The surface this nanobody covered on its target, a GAF domain-containing protein from Enterobacterales, combined an acidic loop, a cluster of hydrophobic side chains and a neighboring stretch of helix. Every structure and binding outcome described here was computed, not measured.

Target sequence: MSEHLFRTNRLHSLYEALVHHASSPQVAFTTLLEEGLAAFDMTLGIISQIVDNRYTLLAVSPCQEDITPGMTFDIQDTYCQLVVQKGRIISVLNAGKHPDLKTHPVYRQMRLESYISAPLWVRGKIWGTINFSSTEIRT

Starting nanobody: QVQLQESGGGLVQAGGSLRLSCAASGNLSKFFGMGWYRQAPGKEREFVAAIYRDGNTNYADSVKGRFTISRDNAKNTVYLQMNSLKPEDTAVYYCASIARNYWGQGTQVTVSS

Numbering is sequential along each chain and follows no antibody scheme. Initially, CDR1 lay along the target's Q64–I67 loop, with binder F32 against target L44, I67, M110, L112 and T135. CDR2 reached target R111 and T135, while CDR3 met target D66, Q109 and M110. Each step changed the best binder so far, called the reference.

The first step was Y52V/A99Q. In CDR2, Y52 touched target M110, R111 and T135; in CDR3, A99 grazed target D66, I67 and M71. Honestly, the mutant looked like a wash in the prediction, and the reference stayed. V52 kept only target M110, while Q99 reached target I67, M71 and F73, so gains may have offset losses.

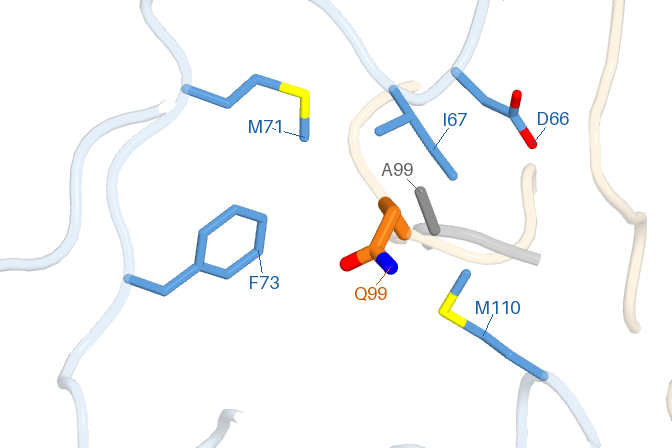
A99Q near target D66, I67, M71, F73 and M110, with the old side chain gray, the new orange and target residues blue. Each close-up shows one of several predicted models, with close polar atoms joined by dashes; only those that persist from model to model count as bonds in the text.

Next came K30R/I98V. K30 in CDR1 lay against target E65, their backbones hydrogen-bonded, and I98 in CDR3 touched target M110. What this variant did to predicted binding was improve it, making it the reference. Both new residues kept those contacts, and binder A99 settled against target D66. Arginine may suit the acidic loop, but neither change was tested alone.

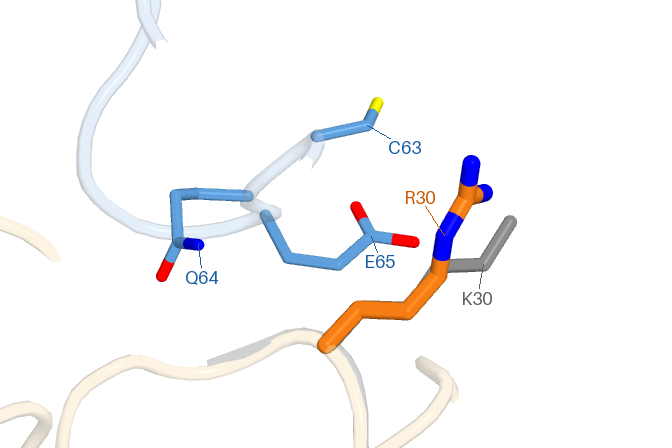
K30R beside target C63, Q64 and E65.

F31S removed a CDR1 ring that rested on target E65 and D66. Relative to the reference, it was predicted to strongly disfavor complex formation and was dropped. No reliable pose emerged; perhaps serine was too small to support the loop.

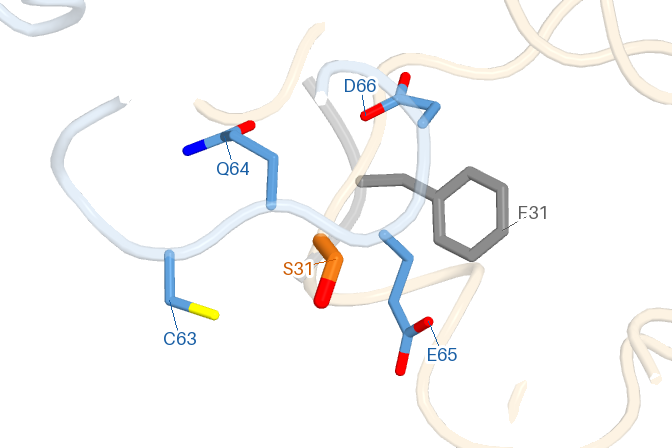
F31S laid onto the reference pose, with target C63, Q64, E65 and D66.

F31L replaced that same ring with a branched side chain. The model reported essentially unaltered binding, so F31 stayed. Leucine still covered target E65 and D66, suggesting that nonpolar bulk mattered more than aromaticity.

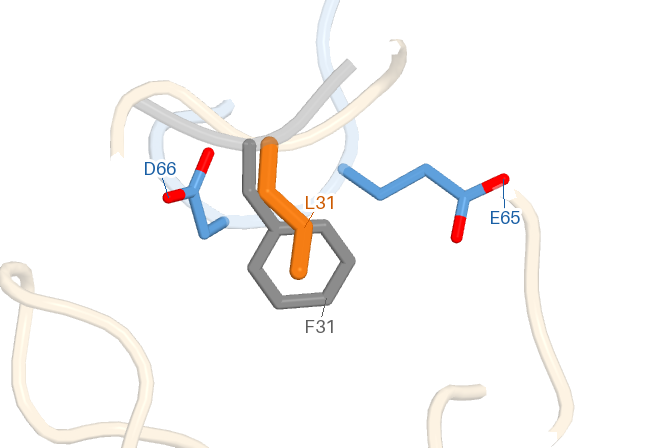
F31L beside target E65 and D66.

N58E changed a CDR2 residue that touched and hydrogen-bonded to target R111. This form was predicted to grip less tightly and was set aside. E58 made a salt bridge with that arginine, but an ion pair may not repay the cost of stripping water from its charges.

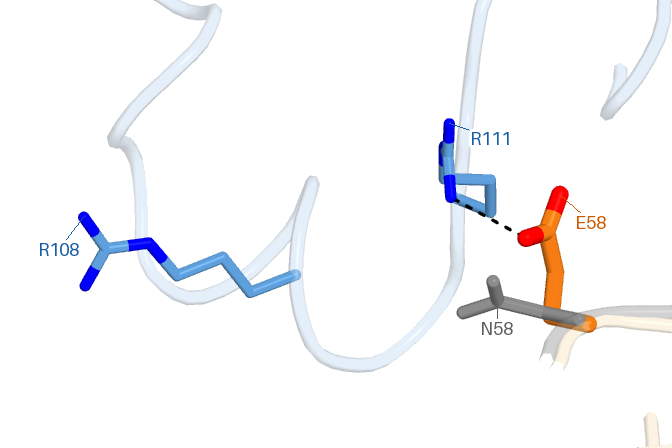
N58E with target R108 and R111.

R100Q removed the charge from a CDR3 residue lying against target Q109. Predicted binding looked much the same, and the reference held. Glutamine kept the contact, which apparently needed no positive charge.

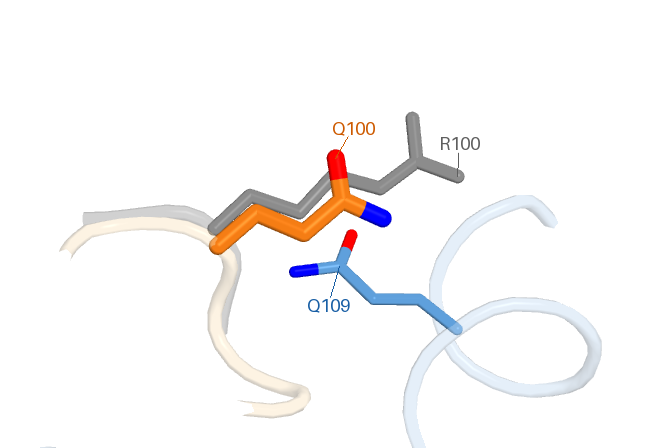
R100Q beside target Q109.

Y52D put an acid in place of the ring touching target M110, R111 and T135. Its computed effect was to reduce binding, so Y52 stayed. D52 hydrogen-bonded to target T135, but binder F32 and D54 lost their contacts there. One polar bond probably compensated poorly for nonpolar packing.

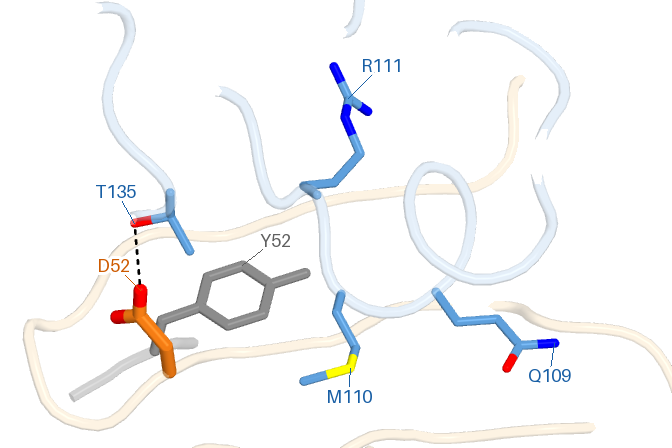
Y52D among target Q109, M110, R111 and T135.

G33V/N101Y altered two hydrogen-bond partners of target D66, in CDR1 and CDR3. In the model, the pair seemed to disfavor the complex strongly, and it was discarded. V33 kept its backbone bond and touched target M110, whereas Y101 merely brushed target Q109. Losing the asparagine's bond may have hurt, though either change could have been responsible.

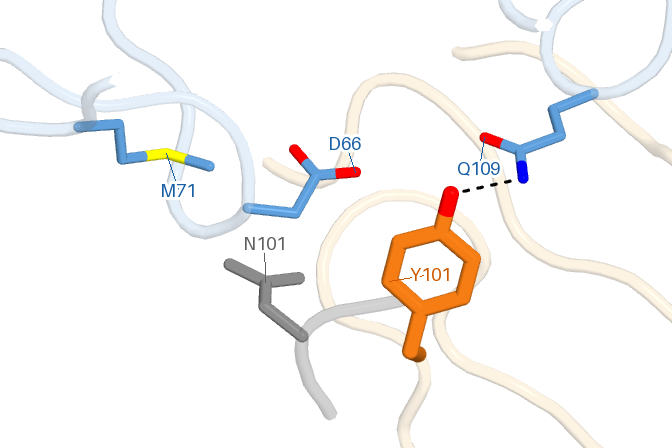
N101Y with target D66, M71 and Q109.

Y102N shortened a CDR3 residue that only skimmed target E65 and D66. The prediction was impaired binding, so Y102 remained. N102 made no lasting contact, and so small a difference in contacts did not explain the result.

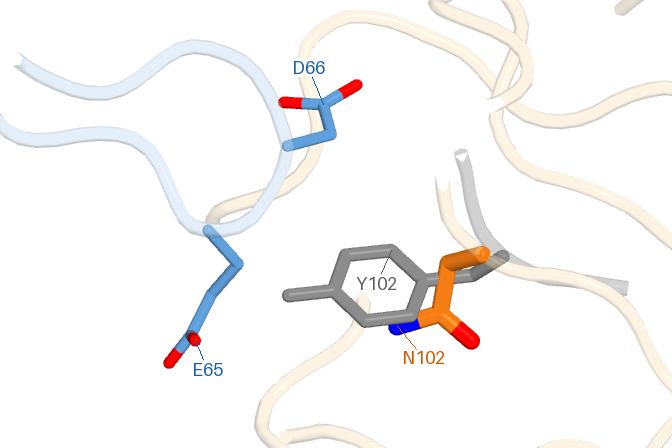
Y102N near target E65 and D66.

R53W/N101D followed. R53 in CDR2 touched target P62 and hydrogen-bonded to target Q64 and the T43 backbone; binder N101 bonded to the target's D66 backbone. This form was predicted to hold far less tightly and was rejected. Its pose was uncertain, but a bulky ring replacing a hydrogen-bonding arginine and an acid beside the acidic loop were both plausible liabilities.

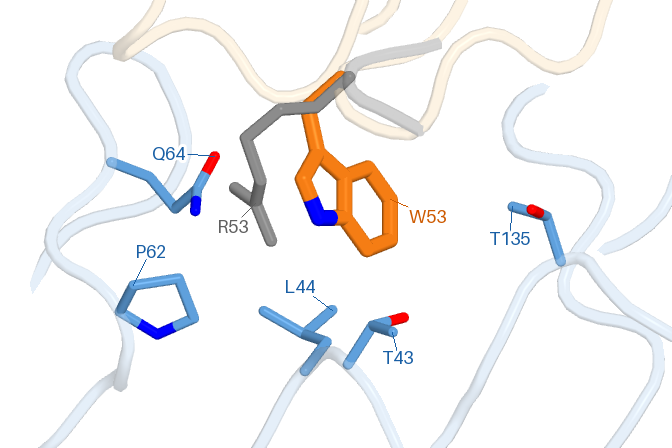
R53W with target T43, L44, P62, Q64 and T135.

F31L/A99G revisited the ring on target E65 and D66 and removed a methyl group touching target D66. This mutant looked like an improvement in the prediction and became the reference. L31 preserved the packing, the G99 backbone hydrogen-bonded to target D66, and framework Y37 gained bonds to target Q109. Since F31L alone had been neutral, A99G probably made the difference, alone or with leucine, perhaps by letting the backbone approach.

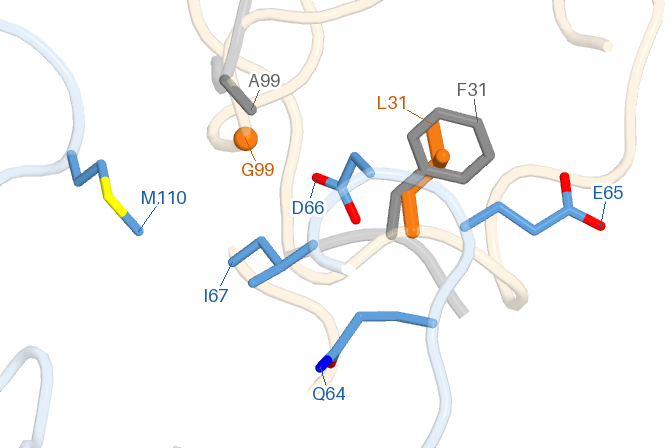
F31L/A99G with target Q64, E65, D66, I67 and M110.

G33T/R100W enlarged a glycine now barely reaching target D66 and replaced the arginine on target Q109. What it did to modelled binding was reduce it sharply, and it was abandoned. Without a trustworthy pose, crowding at either position remained only a guess.

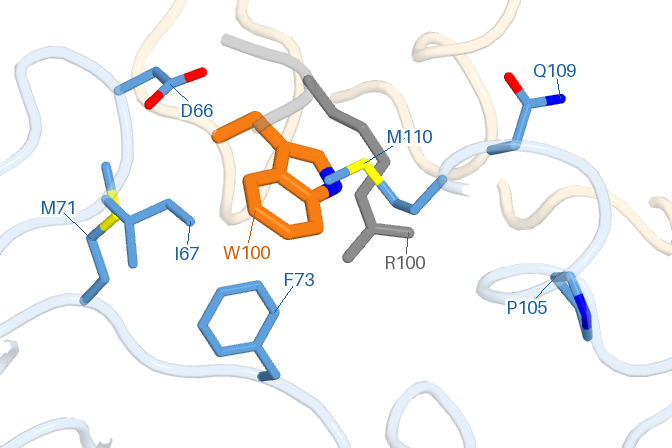
R100W with target D66, I67, M71, F73, P105, Q109 and M110.

R53K exchanged the CDR2 arginine, now hydrogen-bonded to the target's C63 backbone, for another cation. Relative to the reference, it was predicted to disfavor binding, so R53 stayed. Lysine only grazed target C63 and Q64, suggesting that arginine's reach and bonding geometry mattered beyond its charge.

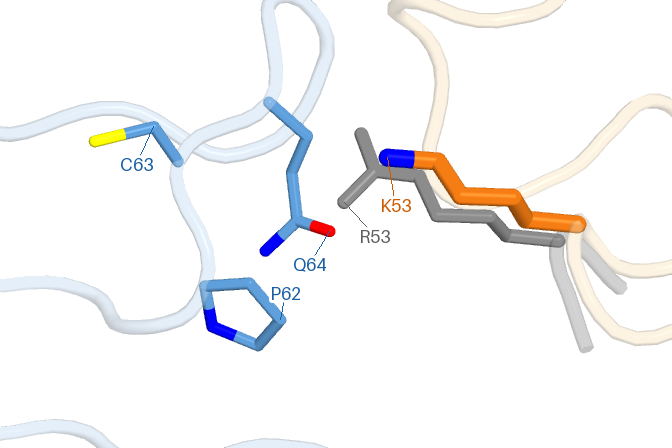
R53K beside target P62, C63 and Q64.

F32S/N101K changed the CDR1 ring nestled among target L44, Q64, I67, L112 and T135, plus the asparagine contacting target E65 and D66. The model returned severely impaired binding, and neither change was kept. S32 bonded to target D66 but retained only I67 of those packing partners; binder K101 lost the bond to the target's E65 backbone. Vacating the hydrophobic cluster was the likely, though unisolated, cause.

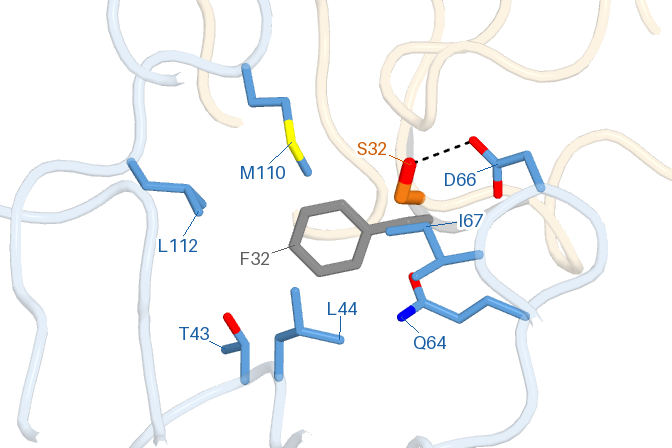
F32S among target T43, L44, Q64, D66, I67, M110 and L112.

L31Y placed a phenol where leucine lay on target E65 and D66. This form was expected to grip less tightly, so L31 remained. Tyrosine touched the same residues, but binder Y37 lost its hold on target Q109. Because phenylalanine had matched leucine earlier, the hydroxyl or the newer G99 setting may have shifted the binder.

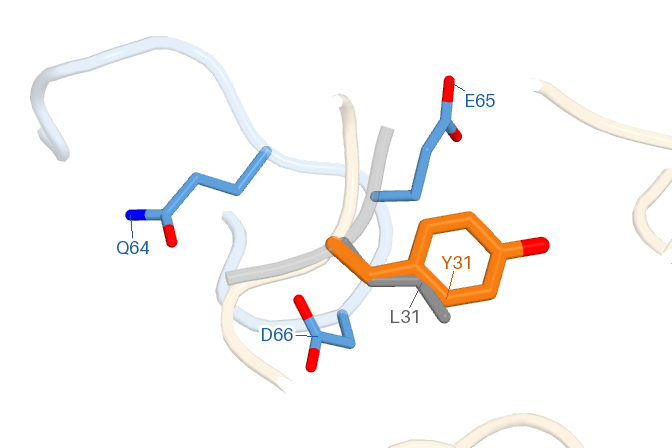
L31Y beside target Q64, E65 and D66.

S97N/R100Q changed CDR3 residues resting on target D66 and Q109, respectively. Honestly, the prediction looked like a setback, and the reference stood. N97 hydrogen-bonded to target D66 and Q100 kept its contact, but binder Y37 loosened from target Q109 and binder E44 lost its salt bridge to target R108. The earlier neutrality of R100Q pointed tentatively to S97N.

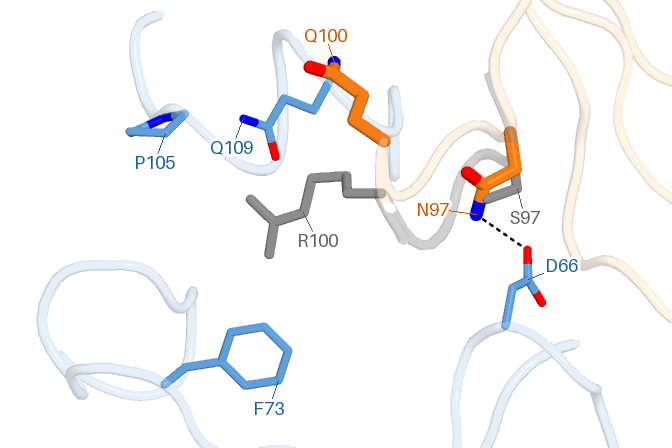
S97N/R100Q with target D66, F73, P105 and Q109.

R100G removed the side chain lying on target Q109 altogether. Its effect on predicted binding was to improve it, and it became the reference. G100 scarcely touched target Q109, but the binder's V98 backbone gained a hydrogen bond to that residue. Glycine's flexibility probably let CDR3 settle against the helix.

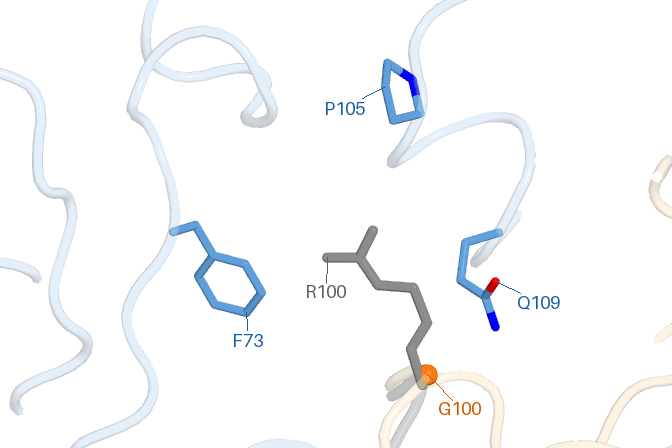
R100G near target F73, P105 and Q109.

G99S added a small polar side chain where the binder's backbone bonded to target D66. Relative to the reference, it seemed to favor the modelled complex and was kept. S99 both touched and hydrogen-bonded to target D66, and binder N101 bonded to that residue's backbone. A short hydroxyl-bearing side chain plausibly suited the aspartate.

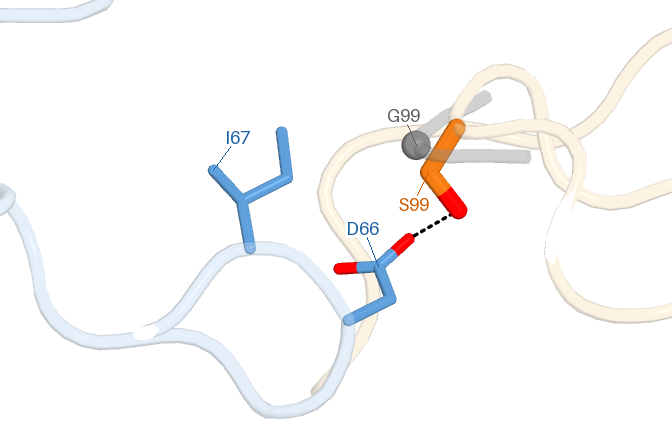
G99S beside target D66 and I67.

The best design overall carried K30R/F31L/I98V/A99S/R100G and was predicted to bind far better than the start, with a confidently modelled interface.

Final nanobody: QVQLQESGGGLVQAGGSLRLSCAASGNLSRLFGMGWYRQAPGKEREFVAAIYRDGNTNYADSVKGRFTISRDNAKNTVYLQMNSLKPEDTAVYYCASVSGNYWGQGTQVTVSS

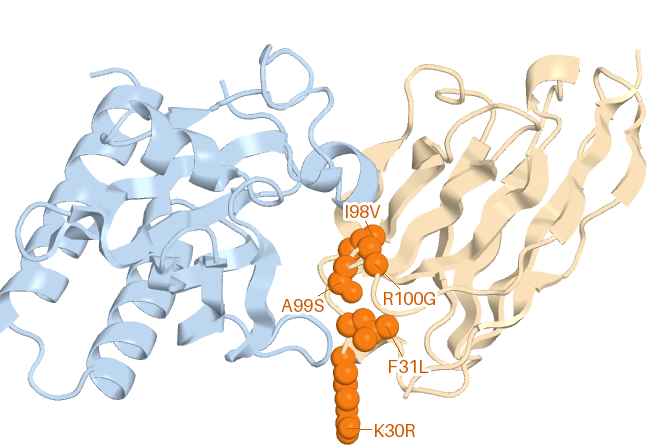
The final complex, with the target pale blue, the binder pale orange and side chains that differ from the start as orange spheres.

For this target, the predictions favored a binder that filled the hydrophobic cluster with F32 and held the surfaces on either side. Along the target's acidic E65 and D66, they favored binder R30, leucine or phenylalanine at 31, serine at 99, and retention of N101 and Y102. At the helix, they favored glycine at binder position 100, with the CDR3 backbone and framework Y37 bonding to target Q109, and framework E44 pairing with target R108. In CDR2, they favored nonpolar packing at 52, arginine at 53 and neutral asparagine at 58. They argued against acids at 52 or 58, serine or tyrosine at 31, and lysine at 53. Less certainly, because the changes came in pairs, they also argued against shrinking F32, enlarging G33 or S97, replacing N101, or putting tryptophan at 100.